# A helical minibinder against a DUF3168 protein

The target was a DUF3168 domain-containing protein from Microbacteriaceae, possibly represented by just one of its domains.

Target sequence: MRQHTAWLVATIQEIPALATKTFVTVAKYPAPSADVKVLPPYVVIHPTAGADKSDRLDGPAVTQSPRFVVHAVGLNADQAAWAAEAIKDQLLINGRGVIPEIPGERPGQVWYTSPLPIQLDTDVSPALCYHVAECGFSSDPA

Starting binder, 83 residues: HSHSDMRDFRFLEAMFRNFEEAMEEAEEDGEGEDGEARERAEAIYENFLFFAKTFMKSTDDPEMREKFMELRKKAEKLWKKLQ

A model of the two together, with the target as the first chain:
């Protein structure tokens, strides 16, 4: 697991009720990790692969811009909303993103957005509610 | 009371109301041969206990700890009605 993902996982796990309920998946959608025996609410982190992941081969050390989709999953909207709020409170303090601690790097403030209303996943039984957040940060080499 | 304590307490209150509803359904179902309502109530109860205990351990505010404990005791009493 990359240092950036490890930092995000550890940071969300500082929330005591989510310490054993925070997962990382490579799946595009939340459904594969919803086959866990852990009761909601829980959190699934999806590191994203995008155009900004490429390194420049012939330039100076490259600024990295890791990006994540974070699903807060609940049996109902209240559970999903609680988990989403807990994560947001961990990443934004007074509306300002925390600065990650990544060994050997100089990260900037976390940005956070929640572009969608709470969603329903009917591909599982019973259906699950989930909140979708995106977050990330820039990180310069030391 | 901190923001996170109040957030957690509001959530635990909502979980308690869900538990109350599940218990009412289990009582209306009676002994129900499939036991579905009872199983749902038990799962909700166990989940509630997990969060209540975790919030009690994580808060450093004695008044909030007492509030979490009071909800936990109410849930335990309610669960006994199905025993």
């Amino acid at each position: 697991m990359r240092q950036h993902t490890a930092w995000l996982v550890a940071t969300i796990q500082e929330i005591p009720a989510l310490a054993t309920k925070t997962f990382v998946t490579v799946a595009k959608y939340p459904a594969p990790s919803a086959d866990v025996k852990v009761l909601p609410p829980y959190v699934v982190i999806h590191p994203t692969a995008g155009a900004d992941k490429s390194d420049r081969l012939d330039g100076p050390a490259v600024t990295q811009s890791p990006r994540f989709v974070v699903h807060a999953v609940g049996l109902n909207a209240d559970q999903a909303a609680w988990a989403a709020e807990a994560i947001k409170d961990q990443l934004l303090i007074n509306g300002r993103g925390v600065i990650p601690e990544i060994p050997g790097e100089r990260p900037g403030q976390v940005w956070y957005t929640s572009p969608l209303p709470i969603q329903l996943d009917t591909d599982v039984s019973p259906a699950l509610c989930y909140h979708v957040a995106e977050c990330g940060f820039s990180s310069d080499p030391a | 009371h901190s923001h996170s304590d109040m957030r957690d307490f509001r959530f635990l209150e909502a979980m308690f109301r869900n538990f109350e509803e599940a218990m009412e359904e289990a009582e209306e179902d009676g002994e129900g041969e499939d036991g579905e309502a009872r199983e749902r109530a038990e799962a909700i109860y166990e989940n509630f206990l997990f969060f209540a205990k975790t919030f009690m351990k994580s808060t450093d505010d004695p008044e909030m700890r007492e509030k979490f404990m009071e909800l936990r005791k109410k849930a335990e009493k309610l669960w006994k009605k199905l025993q």

The site combined helices and loops of the target. The helices contributed Trp82, flanked by Asp78, Gln79, Glu85 and Asp89, along with Pro16 and Ala17. The loops supplied Thr20, Lys21, Leu39, Pro40, Pro41, Leu75 and Asn76. The binder faced this surface with its first two helices.

Every structure and effect described here was computed, and none comes from a binding experiment. Each design was made from the best so far, the working design, and compared with it. Mutations were always in the binder, and the contact partners named belong to the target.

## The surface around the target's Trp82

The first design put tyrosine in place of Arg7 and leucine in place of Asn47. Arg7, on helix 1, lay against the target's Trp82, Glu85 and Ala86 and formed a salt bridge with Asp89. Asn47, on helix 2, touched Leu39 and hydrogen-bonded to the Pro40 backbone. Computed binding went down sharply, and no reliable binding mode emerged. Tyrosine has no positive charge and leucine cannot hydrogen-bond, so either loss could have mattered.

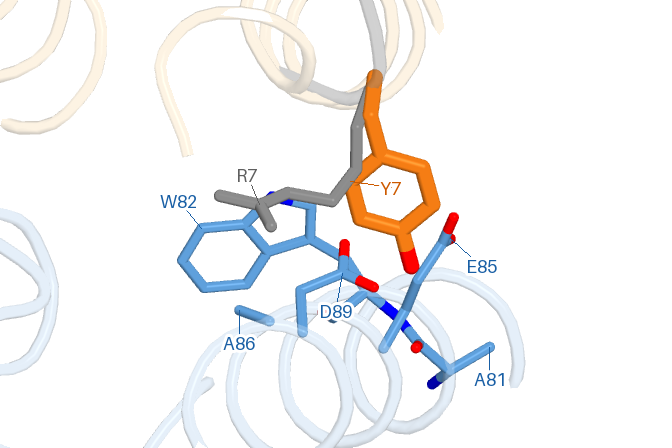
Tyrosine in place of Arg7, overlaid on the earlier pose near Trp82, Glu85 and Asp89, with the old side chain gray, the new one orange and target residues blue. Dashes in these pictures mark polar contacts in a single prediction; only those that persist from model to model count as bonds in the text.

Next came leucine in place of Phe50 and tyrosine in place of Phe51. Phe50 rested on the target's Lys21, while Phe51 sat among Ala17, Lys21, Pro41 and Trp82. This was expected to be a much weaker binder, and its position on the target was uncertain. A hydroxyl may have been awkward in such nonpolar surroundings, though the ring lost next door could also have contributed.

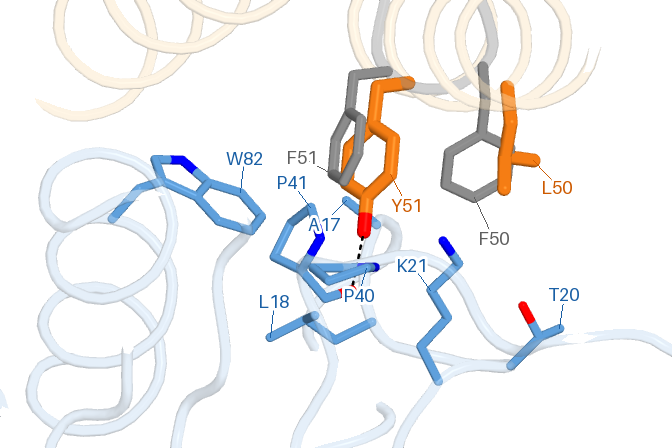
Leucine in place of Phe50 and tyrosine in place of Phe51, with the target's Ala17, Lys21, Pro41 and Trp82.

Isoleucine was then put in place of both Arg7 and Phe51, which met the target's Trp82 from different helices. The pair was predicted to be strongly deleterious. There was no trustworthy complex to inspect, but a short, branched side chain would offer neither arginine's reach and charge nor phenylalanine's flat face.

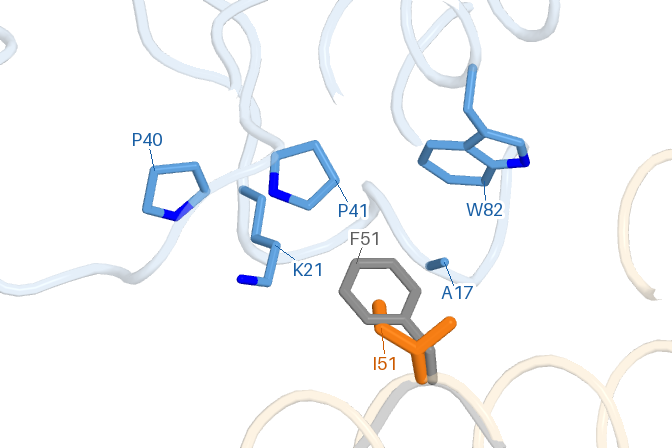
Isoleucine in place of Phe51, overlaid on the earlier pose beside the target's Ala17, Lys21, Pro41 and Trp82.

Another design had asparagine in place of Phe11, which lay against the target's Pro41, Gln79 and Trp82, and serine in place of Asn47, the partner of Leu39 and Pro40. The modelled interaction got far weaker, with no well-defined docking. Asparagine probably covered the proline and tryptophan rings poorly, and serine may have fallen short of the backbone.

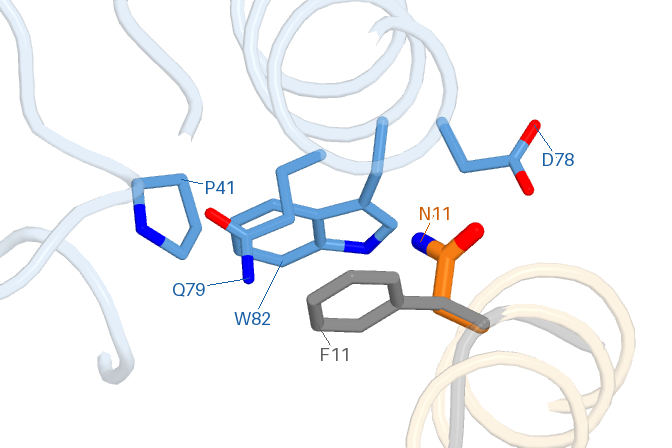
Asparagine in place of Phe11, overlaid on the earlier pose near the target's Pro41, Gln79 and Trp82.

Methionine in place of the salt-bridging Arg7 was combined with aspartate in place of Ala14, which only grazed the target's Asp78. This was computed to be highly unfavorable, and the binder could not be placed with confidence. Both mutations removed positive charge or added negative charge opposite an acidic helix, a plausible cause.

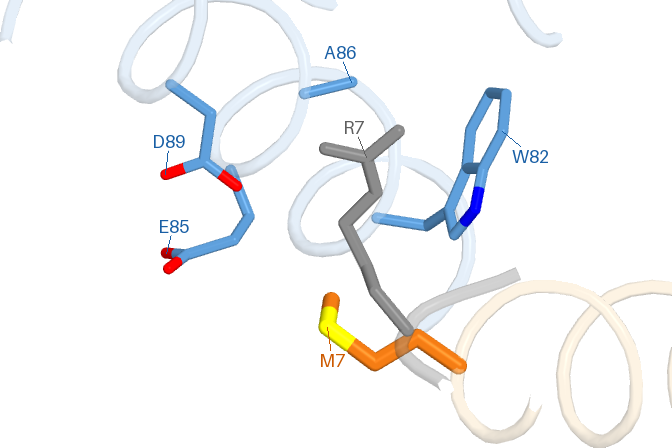
Methionine in place of Arg7, with the target's Trp82, Glu85, Ala86 and Asp89.

Tyrosine in place of Phe51, the ring among the target's Ala17, Lys21, Pro41 and Trp82, returned alongside tyrosine in place of Arg10, which had no consistent target contact. Computed binding went down. Tyr10 stayed clear of the target, while Tyr51 kept Ala17, Pro41 and Trp82, lost Lys21 and hydrogen-bonded to the Pro41 backbone. The binder's Asn47 gained a bond to Lys21, but its His3 lost one to Asp89 and its Arg7 left Ala86. Accommodating the hydroxyl may have cost more than it returned. The starting sequence remained the working design.

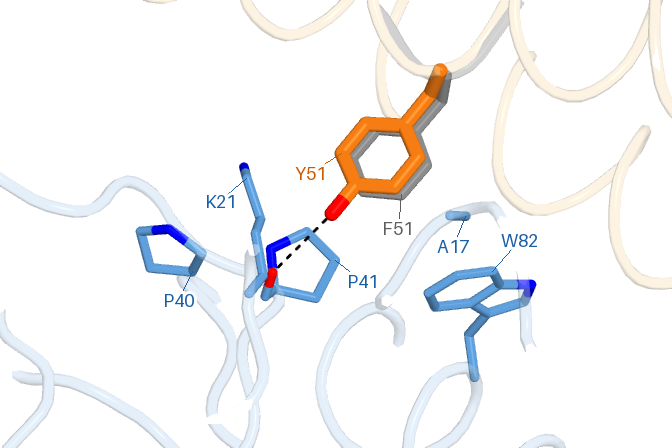
Tyrosine in place of Phe51, with the target's Ala17, Lys21, Pro40, Pro41 and Trp82.

## The rim and the middle of the interface

Leucine went in place of both Phe16 and Ile44, binder residues with no steady hold on the target. The modelled interaction got stronger, and this became the working design. Leu16 made no lasting contact, and Leu44 only brushed the target's Leu75, too little to explain the gain. Leucine favors helices, so the binder's own fold may have benefited.

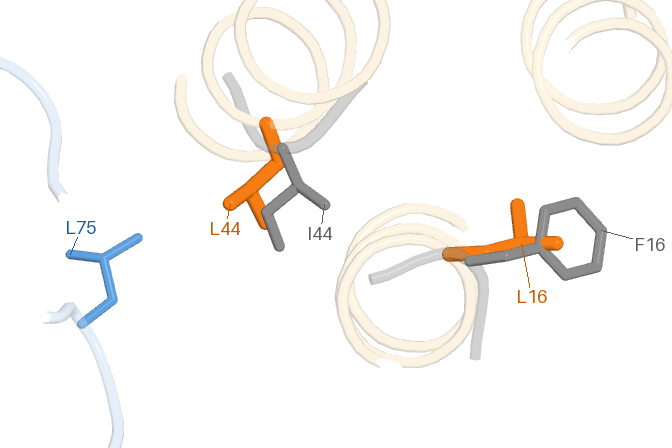
Leucine in place of Phe16 and Ile44, with the target's Leu75.

Valine in place of Phe11 and leucine in place of Phe51 changed two rings that shared the target's Pro41 and Trp82. The result was expected to be a far weaker binder, with no dependable pose. Shrinking both together probably left the middle of the interface underfilled.

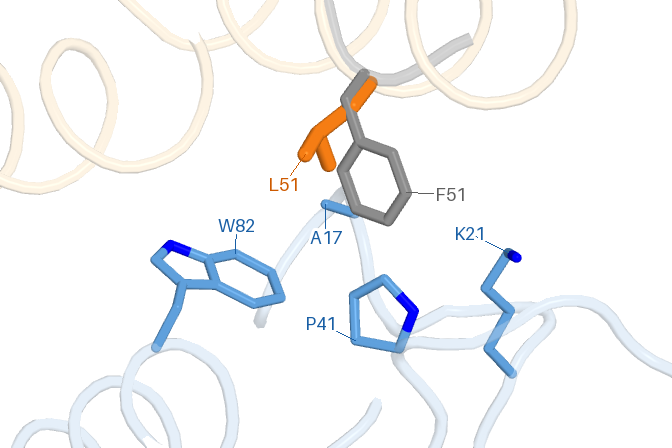
Leucine in place of Phe51, overlaid on the earlier pose among the target's Ala17, Lys21, Pro41 and Trp82.

The following design placed glutamate instead of Asp8, which hydrogen-bonded to the target's Trp82, and glutamine in place of Ala43, which lightly touched Leu39. Computed binding fell steeply, and the docking became uncertain. An extra methylene could have misaligned the carboxylate with the indole NH, or glutamine could have crowded the loop.

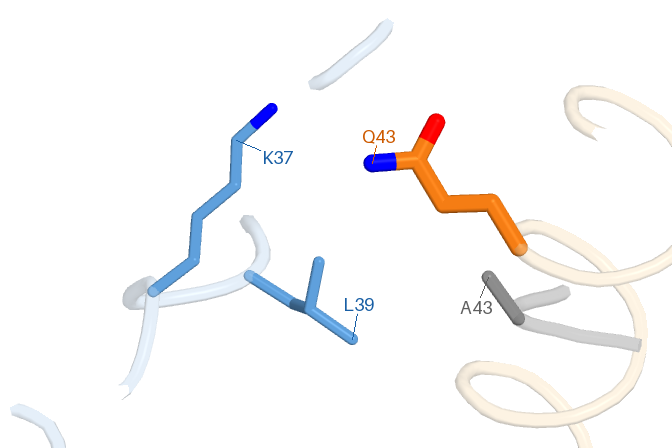
Glutamine in place of Ala43, near the target's Lys37 and Leu39.

Methionine in place of Arg7, the partner of the target's Asp89, was now paired with valine in place of Phe51, the ring between Ala17 and Trp82. The combination was predicted to be severely deleterious and gave no credible complex. Methionine mimics arginine's aliphatic stem without its charge, and valine would fill little of the ring's space.

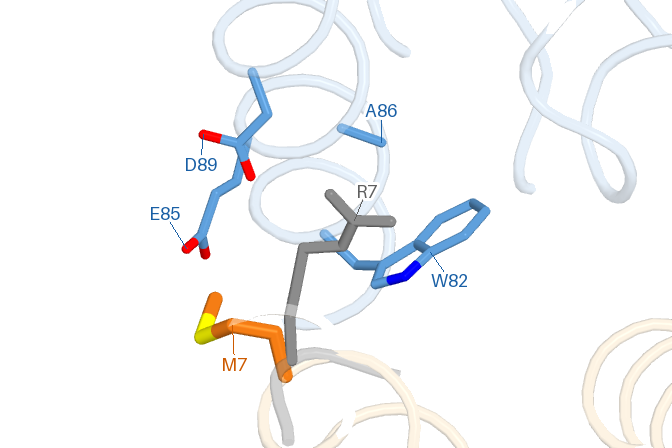
Methionine in place of Arg7, overlaid on the earlier pose by the target's Trp82, Glu85 and Asp89.

Asparagine in place of Arg7 and tyrosine in place of Phe11 altered successive turns of helix 1, both lying on the target's Trp82. The modelled interaction got much weaker, and the binder's placement was unresolved. Asparagine could not have kept the salt bridge, which left the effect of tyrosine itself unclear.

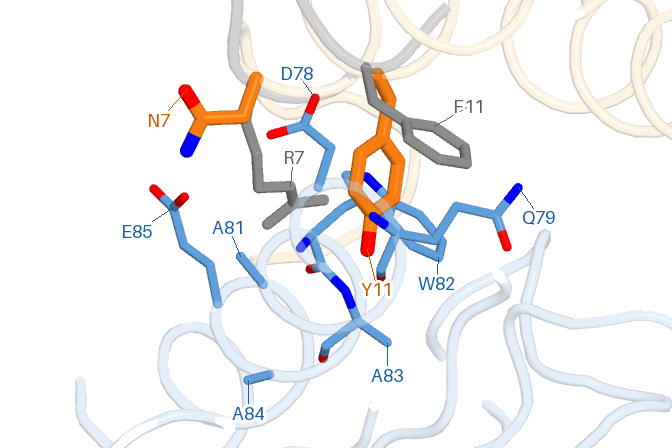
Asparagine in place of Arg7 and tyrosine in place of Phe11, overlaid on the earlier pose along the target's Gln79, Trp82 and Glu85.

Then came arginine in place of His3, which at this stage hydrogen-bonded to the target's Glu85 and Asp89, and methionine in place of Phe11, which covered Pro41, Gln79 and Trp82. The pair was predicted to be neutral and was not carried forward. Arg3 found no steady partner, but Met11 kept the ring's contacts. The binder's Met15 reached Gln79 and its Asn18 engaged Leu75 and Asn76, while Arg7 left Ala86. Position 11 apparently did not need to be aromatic.

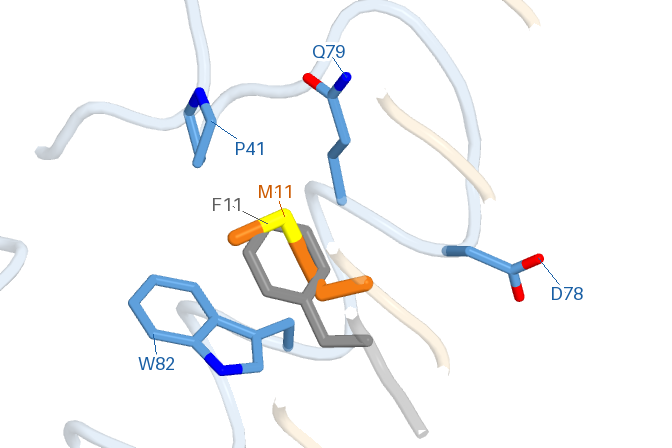
Methionine in place of Phe11, with the target's Pro41, Asp78, Gln79 and Trp82.

Leucine in place of that same Phe11 was tried with histidine in place of Phe50, then resting on the target's Ala17 and Lys21. Computed binding went up, and both mutations entered the working design. Leu11 retained Pro41, Gln79 and Trp82, and His50 hydrogen-bonded to the Ala17 backbone. The binder's Met15 gained Pro41 and its Asn18 bonded to Gln79, although His3 lost its hydrogen bonds and Arg7 left Ala86. A smaller hydrophobe may have let helix 1 settle closer, but the new backbone bond was an equally good candidate.

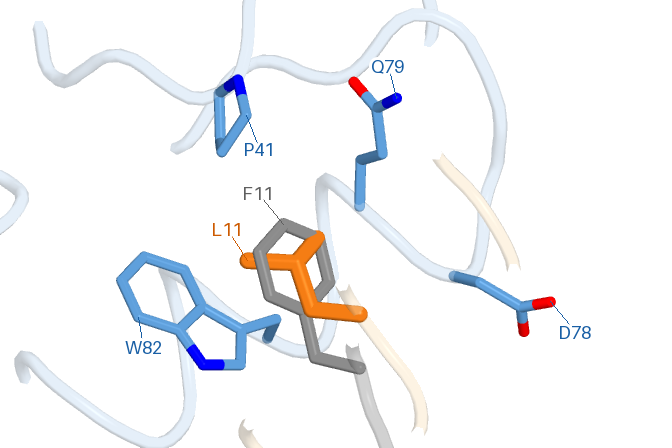
Leucine in place of Phe11, with the target's Pro41, Asp78, Gln79 and Trp82.

## Helices 2 and 3 of the binder

Lysine in place of Glu36, on helix 2, and alanine in place of Met64, on helix 3, changed residues without regular target contacts. Computed binding stayed about level, and the working design was kept. Neither new side chain engaged the target, which probably explains why even a charge reversal mattered so little.

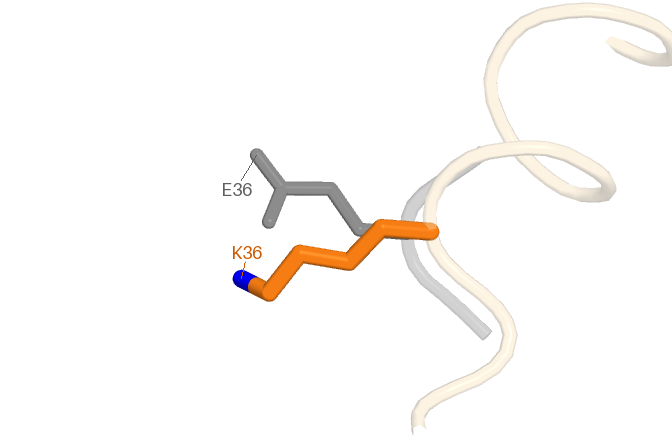
Lysine in place of Glu36, with no target residue close enough to be drawn.

The next design had lysine in place of Leu44, which skimmed the target's Leu39 and Leu75, and alanine in place of His50, the partner of the Ala17 backbone. It was computed to be very unfavorable, with no convincing bound arrangement. Alanine offered neither a ring nor a side-chain hydrogen bond, and lysine brought charge next to nonpolar residues; either might have been responsible.

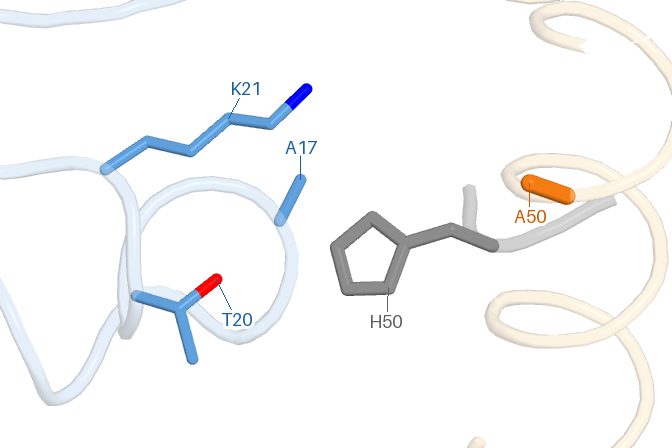
Alanine in place of His50, beside the target's Ala17, Thr20 and Lys21.

## The target's Asn76 loop and adjoining helix

Serine in place of Asn18 was combined with valine in place of Phe55. Asn18 touched the target's Leu75 and hydrogen-bonded to Asn76 and Gln79, while Phe55 lay on Ala17 and Trp82. The modelled interaction was essentially unchanged, and neither mutation was kept. Ser18 preserved the asparagine's contacts, whereas Val55 lost touch with the target. The binder's His50 lost its backbone bond and Phe51 left Trp82, but Arg7 regained Ala86, and Ala14 met Asp78 and bonded through its backbone to Asn76. Gains on helix 1 seemed to offset losses on helix 2.

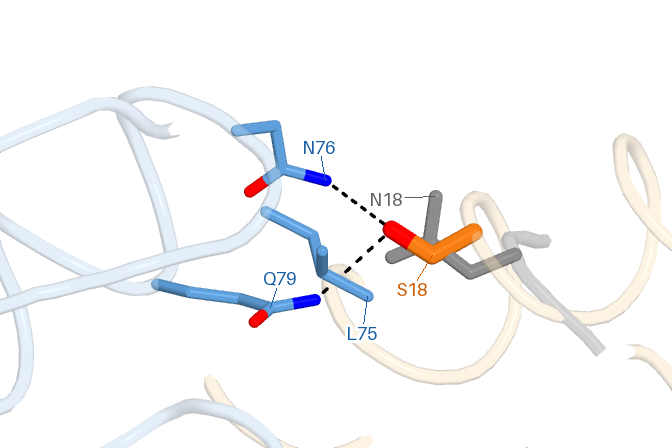
Serine in place of Asn18, with the target's Leu75, Asn76 and Gln79.

Proline in place of His3, by now without a steady partner, came with asparagine in place of Ala14, which sat just within reach of the target's Asp78. This was expected to be a stronger binder and became the working design. Pro3 made no lasting contact, while Asn14 hydrogen-bonded to Asn76 and Gln79. A neutral amide can both donate and accept hydrogen bonds, so it plausibly suited these partners, though proline might also have helped at the start of the helix.

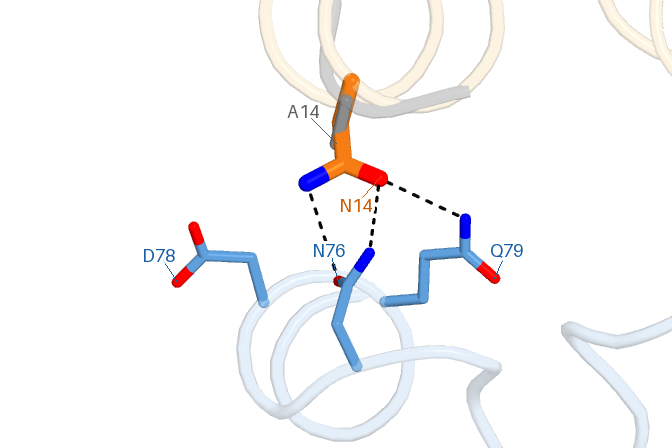
Asparagine in place of Ala14, with the target's Asn76, Asp78 and Gln79.

Arginine in place of Asn14, the partner of the target's Asn76 and Gln79, was then tested with isoleucine in place of Leu44, which now leaned on Leu39. Computed binding went down a long way, and no pose could be trusted. Arginine may have been too long for this spot despite the nearby Asp78. The return to isoleucine also undid part of an earlier gain.

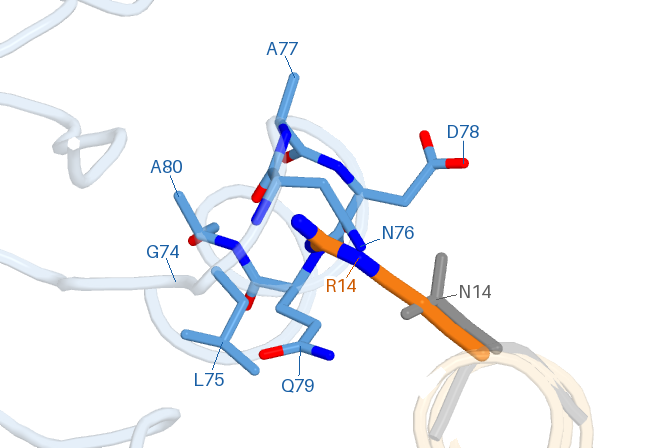
Arginine in place of Asn14, overlaid on the earlier pose near the target's Asn76, Asp78 and Gln79.

Asparagine in place of Asp8, the hydrogen-bond partner of the target's Trp82, was paired with glutamine in place of Leu11, which covered Pro41, Gln79 and Trp82. The mutations were predicted to be deleterious. Asn8 kept the hydrogen bond, and Gln11 still touched Gln79 and Trp82 but lost Pro41. Poorer nonpolar packing was a likely cause, although a neutral acceptor at position 8 may also have bonded less well.

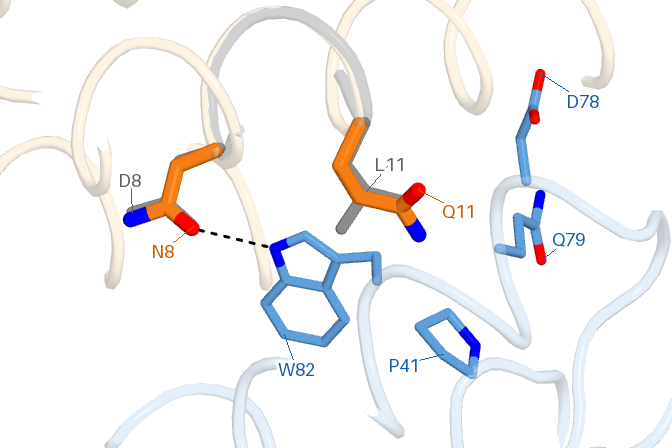
Asparagine in place of Asp8 and glutamine in place of Leu11, with the target's Pro41, Gln79 and Trp82.

## What the target wants from a binder

The best design carried Pro3, Leu11, Asn14, Leu16, Leu44 and His50. It was expected to be a much stronger binder than the starting one, and its interface was modelled with confidence.

Final sequence: HSPSDMRDFRLLENMLRNFEEAMEEAEEDGEGEDGEARERAEALYENFLHFAKTFMKSTDDPEMREKFMELRKKAEKLWKKLQ

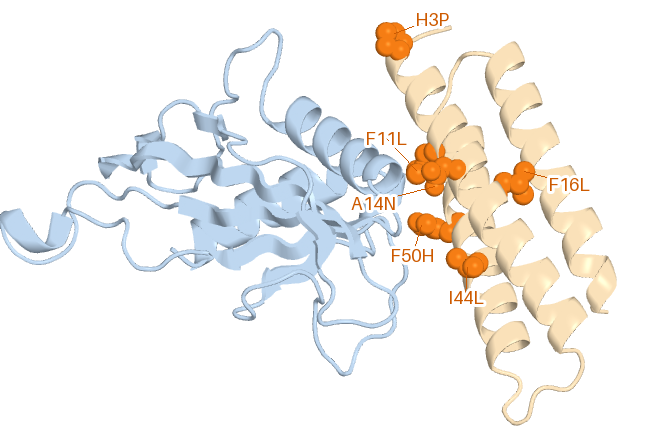
The whole final complex, with the target pale blue, the binder pale orange and side chains that differ from the start as orange spheres.

Because mutations came in pairs, preferences at single positions remained inferences. The predictions favored a nonpolar center over the target's Pro41 and Trp82, with phenylalanine at binder position 51 and leucine at 11, where methionine was also tolerated. The binder's Met15, Thr54 and Phe55 extended this packing, and Leu44 rested on the target's Leu39.

Around that center, they favored well-matched polar side chains on the binder: Arg7 for the target's Asp89, Asp8 for Trp82, Asn14 for Asn76 and Gln79, Asn47 for Lys21 and the Pro40 backbone, and His50 for the Ala17 backbone. Position 18 accepted asparagine or serine opposite Gln79.

Computed binding went down in every design that replaced Arg7, Asp8, Asn47 or Phe51. The predictions also argued against valine or polar residues at position 11, charged residues at 14, lysine at 44, and leucine or alanine at 50.